Mutations in a nanobody modelled against an archaeal MoaD family protein

The target was a MoaD family protein from Archaeoglobi, possibly a single domain of it. Its site was a largely hydrophobic patch of strands and loops with charged edges.

Target sequence: MPKVKLFANFREIAGCKELEVSASKLSEIVEKLCRMYPEMKPLFEKEGYAHFAVNGKLVFDDVELKEDDVVAIFPPVSGG

Starting nanobody (VHH): QVQLVESGGGLVQAGGSLRLSCAASGFTISKALAWWYRQAPGKEREWVAAILVGDGRTWYADSVKGRFTISRDNAKNTVYLQMNSLKPEDTAVYYCNVVDADDVTEENFYWGQGTQVTVSA

Folding the sequences together gives this model.
Amino acid sequence: MPKVKLFANFREIAGCKELEVSASKLSEIVEKLCRMYPEMKPLFEKEGYAHFAVNGKLVFDDVELKEDDVVAIFPPVSGG
Amino acid sequence: QVQLVESGGGLVQAGGSLRLSCAASGFTISKALAWWYRQAPGKEREWVAAILVGDGRTWYADSVKGRFTISRDNAKNTVYLQMNSLKPEDTAVYYCNVVDADDVTEENFYWGQGTQVTVSA
Repeated sequence: MPKVKLFANFREIAGCKELEVSASKLSEIVEKLCRMYPEMKPLFEKEGYAHFAVNGKLVFDDVELKEDDVVAIFPPVSGG
Repeated sequence: QVQLVESGGGLVQAGGSLRLSCAASGFTISKALAWWYRQAPGKEREWVAAILVGDGRTWYADSVKGRFTISRDNAKNTVYLQMNSLKPEDTAVYYCNVVDADDVTEENFYWGQGTQVTVSA
């Protein structure tokens, strides 16, 4: 399962820094997180707010994921 | 050593304009995802605008769309925020933040000390 690393208010909502999510593409990660943590839904719907990196590189399209991929999810504000 | 220095803040009347600068050293912004945040006293940090410097894509918070423009000058290693039609509710300390878009890890996020913007009625 892809490992999802959460930053800032995503981490605060989930209560964890990372979790594993069964998914074959990035949009599926978002859908599952919104089901698990409904408070994340407005953050993902806010245009330009949530940003994604796969294996340390920023992505902007709905990319396919491998079982060992690492997905980072962060807002434009630092988690500090 | 990475440093970001925000400048260009000040006191301005409502309806006025300011241009903020975020000058980077020890970090090359041409590959960055860069952001502006703001924080007013007693309030949570609020995202304002972002730019993917490499291809020029931009994003804005709903509260500033049509009034603020984020931009960059790679030769000066600087990110800008042009703020027009300022309102008293835009009063805050404005912070710049960057990350290398090719190496997004917790250690590679950098931010500055902020610049104060005060908008009087």

All structures and outcomes described here were predicted by computation, not measured. Numbering is sequential along each chain, without an antibody scheme.

Initially, binder L33 lay against target H51 and L58, binder W35 against target F74 and P76, and binder L52, R57 and W59 against target F60. CDR3 formed backbone hydrogen bonds with target G56 and L58. Each step mutated the best binder so far, called the reference, and was compared with it. Mutations were carried forward only where stated.

1. W59->F in CDR2 with D102->Y in CDR3 was expected to hurt binding. W59 had rested on target F60, while D102 only grazed target G56 and K57. The variant could not be placed reliably. A smaller ring over F60 or the loss of an acid near K57 may have been responsible.

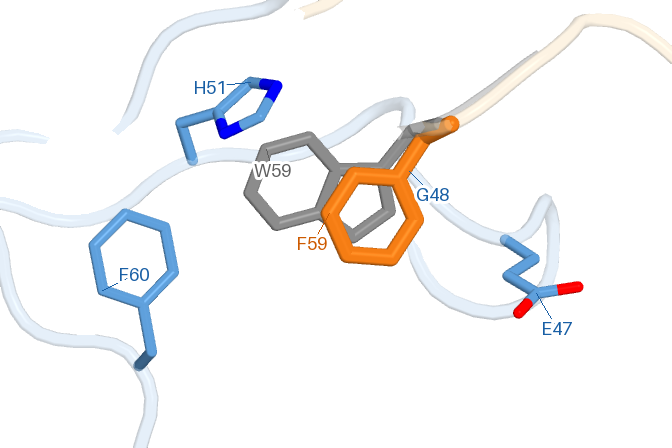
W59->F overlaid on the earlier pose near target H51 and F60, with the old side chain gray, the new one orange and target residues blue. Here and below, any dashes link polar atoms that lie close in one sampled model; the text goes by what most predictions agree on, which may be fewer bonds.

2. W35->Q in CDR1 was expected to help, and the variant became the reference. Tryptophan had contacted target F74 and P76; glutamine instead hydrogen-bonded to target H51, suggesting that this histidine suited a polar partner. Elsewhere, binder Y37 gained a hydrogen bond to the target G48 backbone and binder R57 a salt bridge with target D61, although Y37 and binder V104 lost some packing.

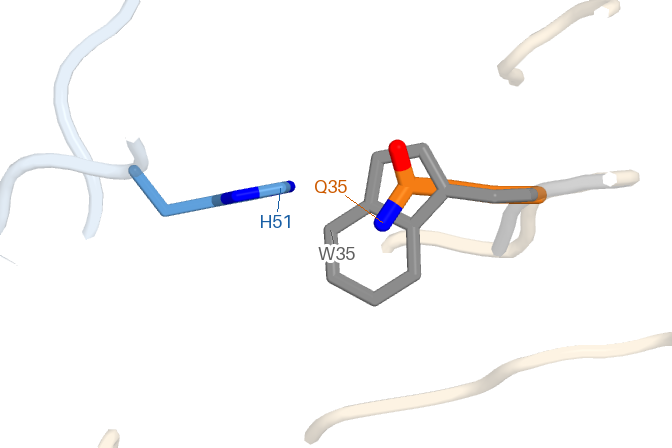
W35->Q beside target H51, with the old binder overlaid on the new pose.

3. Together, L52->R in CDR2 and A101->D in CDR3 were expected to hurt greatly. L52 had packed against target F60, and A101 against target L58, to which it was also bonded backbone to backbone. No dependable pose emerged, plausibly because both mutations put charge against hydrophobic side chains.

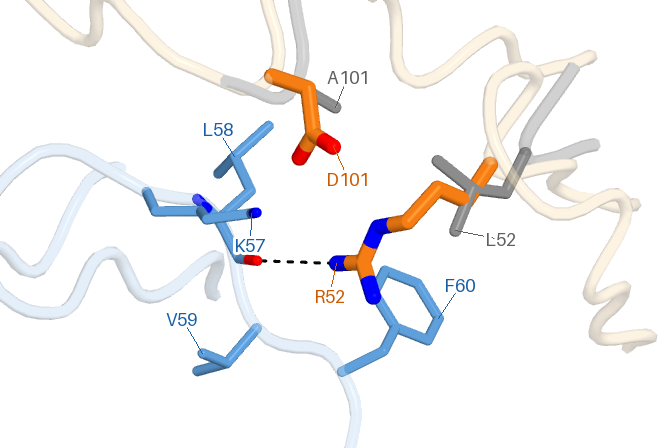
A101->D and L52->R near target K57, L58, V59 and F60.

4. N97->G, at the base of CDR3, was expected to hurt. Asparagine had only brushed target P76, and glycine made no lasting contact. Binder V104 and W111 gained packing on target A53 and V77, respectively, so the contacts did not explain the decline. Glycine may have loosened the loop's support.

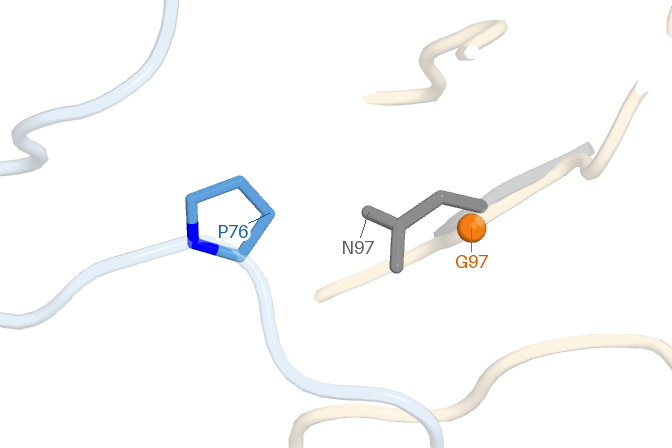
N97->G near target P76.

5. On its own, L52->R was expected to hurt severely. Leucine had covered target F60, whereas arginine left the complex without a reliable arrangement. This mutation therefore sufficed for a loss like that of step 3, suggesting that a compact nonpolar side chain suited F60 better than a long, charged one.

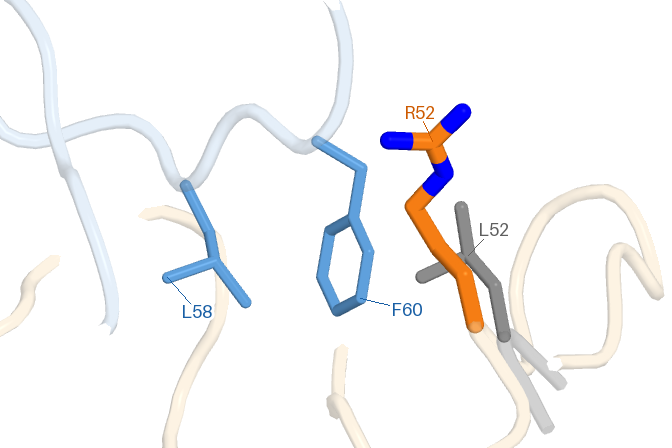
L52->R near target L58 and F60.

6. L33->R in CDR1 combined with F109->Y in CDR3 was expected to hurt badly. In the reference, L33 lay against target L58 and F60, and F109 against target H51 and F74. The variant's placement was uncertain. Burying a charge or a hydroxyl could have been costly, but the effects were not separated.

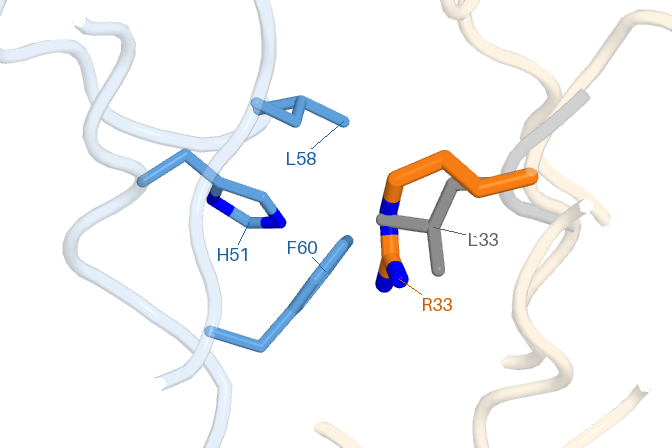
L33->R overlaid on the earlier pose near target H51, L58 and F60.

7. Pairing L33->R with N97->T was expected to hurt considerably, and no convincing complex was obtained. N97 had scarcely reached target P76, whereas L33 had packed on target L58 and F60. The arginine shared with step 6 was the likelier cause, though it was never tried alone.

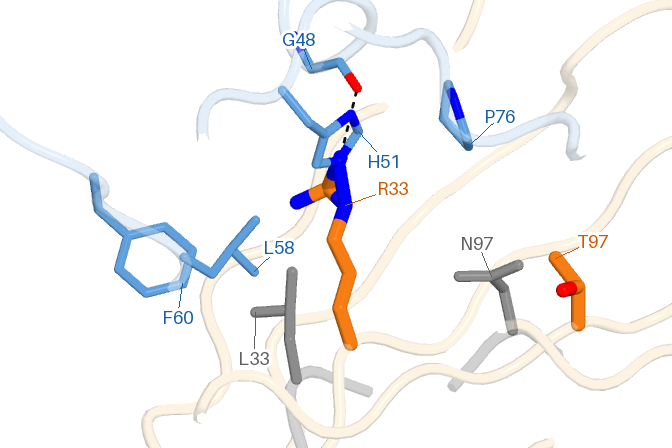
L33->R and N97->T near target H51, L58, F60 and P76.

8. L33->T alone was expected to hurt greatly, leaving the binding mode unresolved. Threonine is shorter and more polar than leucine and probably could not cover target L58 and F60. Position 33 thus appeared to need nonpolar bulk as well as an absence of charge.

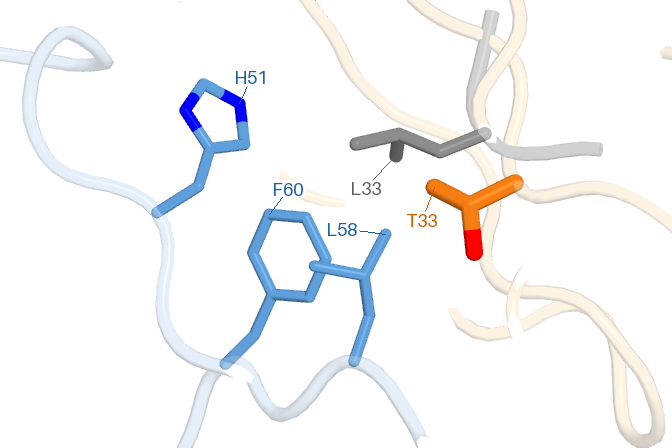
L33->T near target H51, L58 and F60.

9. Two CDR3 mutations, T105->W and E106->L, were expected to hurt. T105 had only skimmed target F74, and tryptophan reached target N55, G56 and V70. E106 had packed on target F7 and F74, but leucine kept no consistent contact. The new packing, including binder E107 on target F7, apparently did not compensate for the loop's altered fit.

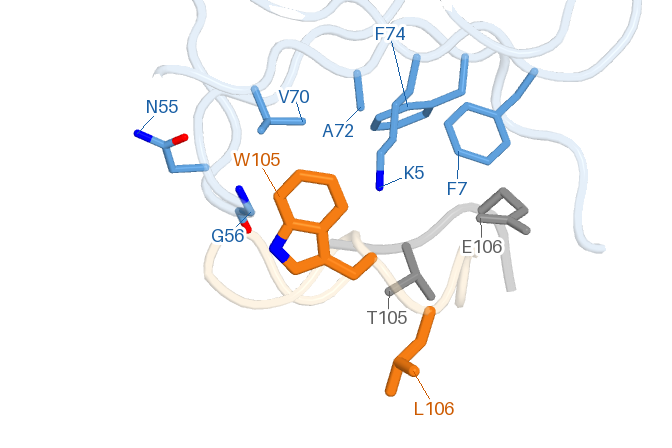
T105->W and E106->L near target F7, N55, G56, V70 and F74.

10. Q35->H with E106->I was expected to hurt substantially. Q35 had hydrogen-bonded to target H51, and E106 had lain against target F7 and F74. The variant had no trustworthy pose. A rigid histidine may have missed the geometry glutamine achieved, while isoleucine, like leucine, may have been a poor substitute for glutamate.

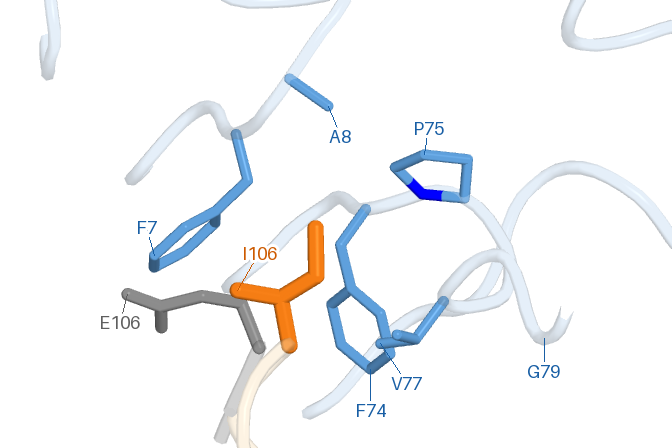
E106->I near target F7, F74 and V77.

11. Applied together, Q35->N and D102->N were expected to hurt sharply, and the binder's position became uncertain. Asparagine kept the amide at 35 but was perhaps too short to reach target H51. At 102 it removed a negative charge that had sat loosely beside target G56 and K57. Either could have mattered.

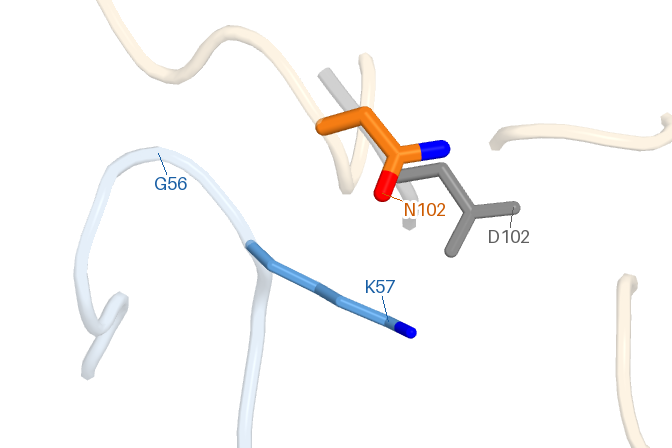
D102->N near target G56 and K57.

12. V104->H and F109->H, both in CDR3, were expected to hurt greatly. V104 had packed on target L58 and F74 while bonding to the target G56 backbone, and F109 had contacted target H51 and F74. No reliable complex was predicted, consistent with polar rings fitting poorly on this hydrophobic patch.

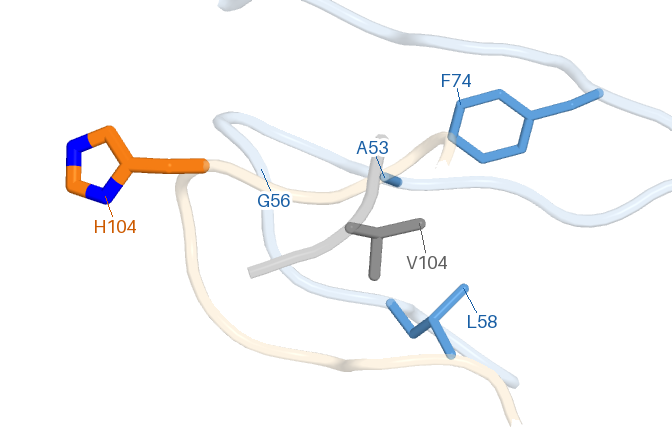
V104->H overlaid on the earlier pose near target A53, G56, L58 and F74.

13. D102->E with F109->W was expected to help greatly, and both entered the reference. Where aspartate had hardly reached target K57, the longer glutamate formed a salt bridge. Tryptophan kept phenylalanine's contacts with target H51 and F74, extended to P76 and V77, and made a backbone-to-backbone hydrogen bond with target G79. Both extensions plausibly contributed, but neither was isolated.

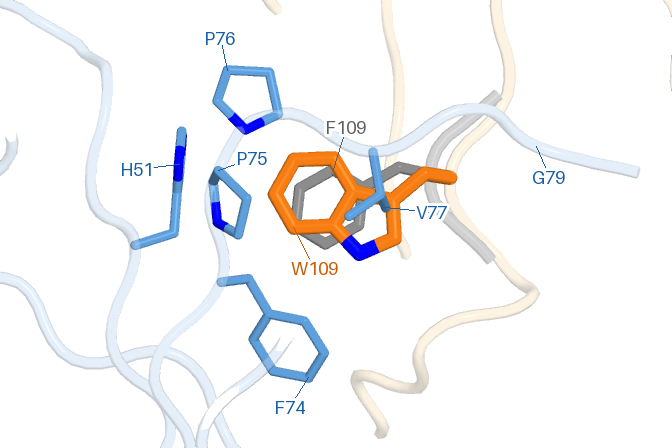
F109->W near target H51, F74, P76, V77 and G79.

14. L33->Y with V104->A was expected to leave binding about the same. Tyrosine retained leucine's packing on target L58 and F60 and added H51. Alanine kept valine's backbone bond to target G56 and its contact with L58, but lost A53 and F74. A gain at 33 may have offset a loss at 104. The reference stood.

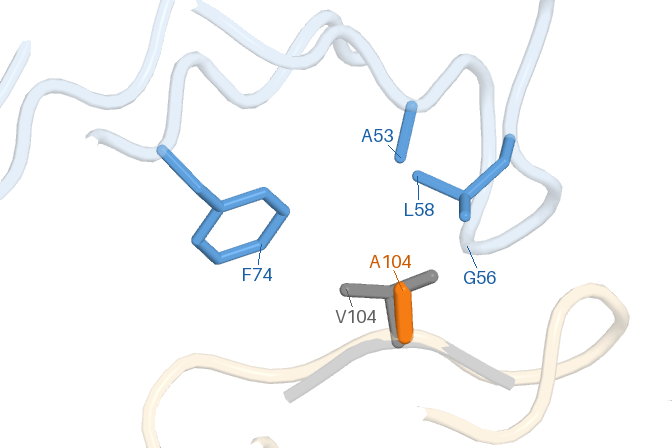
V104->A near target A53, G56, L58 and F74.

15. K31->R and L33->Y, both in CDR1, were expected to help and were carried forward. Neither lysine nor arginine at 31 made stable target contact. Tyrosine covered target L58 and F60 as leucine had, and also packed against and hydrogen-bonded to H51, while binder W109 shifted from target P76 to L58. With V104 intact, tyrosine was the likelier source of the gain, although an indirect effect of R31 was not excluded.

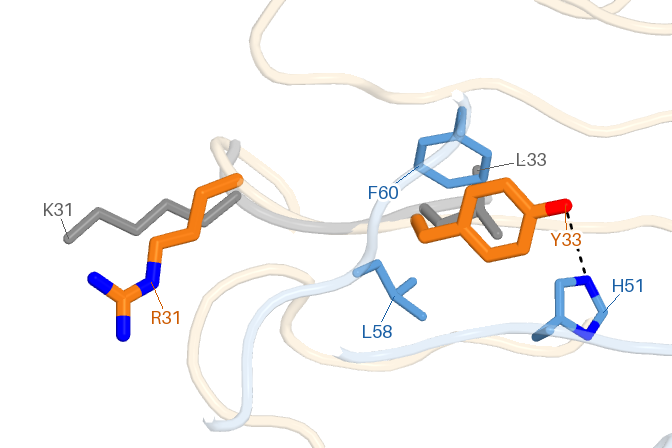
L33->Y and K31->R, with target H51, L58 and F60.

16. R57->Y in CDR2 with T105->D in CDR3 was expected to hurt severely, and the variant could not be positioned with confidence. Tyrosine could not reproduce arginine's salt bridge with target D61, and aspartate put charge where threonine had lightly touched target F74. Their separate costs remained unknown.

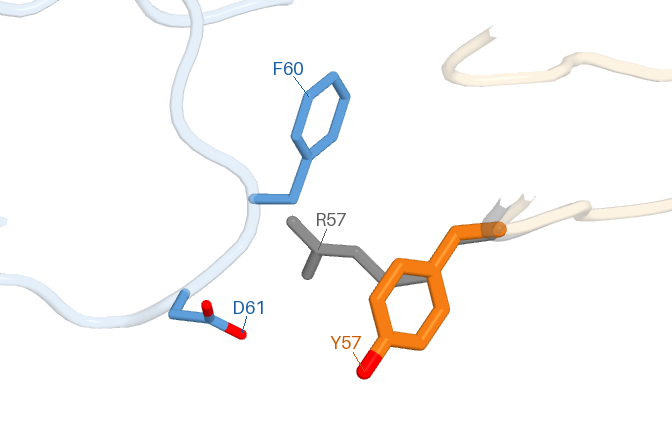
R57->Y overlaid on the earlier pose near target F60 and D61.

The best design was that of step 15, carrying K31->R, L33->Y, W35->Q, D102->E and F109->W. Its interface was modelled with confidence, and it was predicted to bind far better than the starting nanobody.

Final sequence: QVQLVESGGGLVQAGGSLRLSCAASGFTISRAYAQWYRQAPGKEREWVAAILVGDGRTWYADSVKGRFTISRDNAKNTVYLQMNSLKPEDTAVYYCNVVDAEDVTEENWYWGQGTQVTVSA

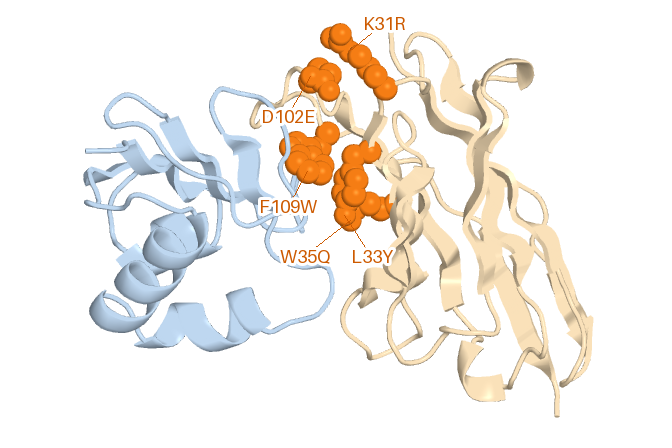
The final complex, with the target pale blue, the binder pale orange and side chains differing from the start as orange spheres.

Overall, the predictions favored nonpolar coverage of target L58, F60 and F74, provided by binder Y33, L52, W59, V104 and W109, with a large aromatic at 109 also reaching target V77. Target H51 suited hydrogen-bond partners, glutamine at binder position 35 and tyrosine at 33. At the edges, the favored design paired binder E102 with target K57 and binder R57 with target D61. It also retained the CDR3 backbone bonds to target G56 and L58, binder E106 against target F7, and framework Y37 and W47 beside target G48.

The clearest mutations to avoid, each tried alone, were arginine at binder position 52, threonine at 33 and glycine at 97. Paired mutations argued less directly against arginine at 33, histidine at 104 or 109, histidine or asparagine at 35, aliphatic residues at 106, and removal of the charges at 57 and 102.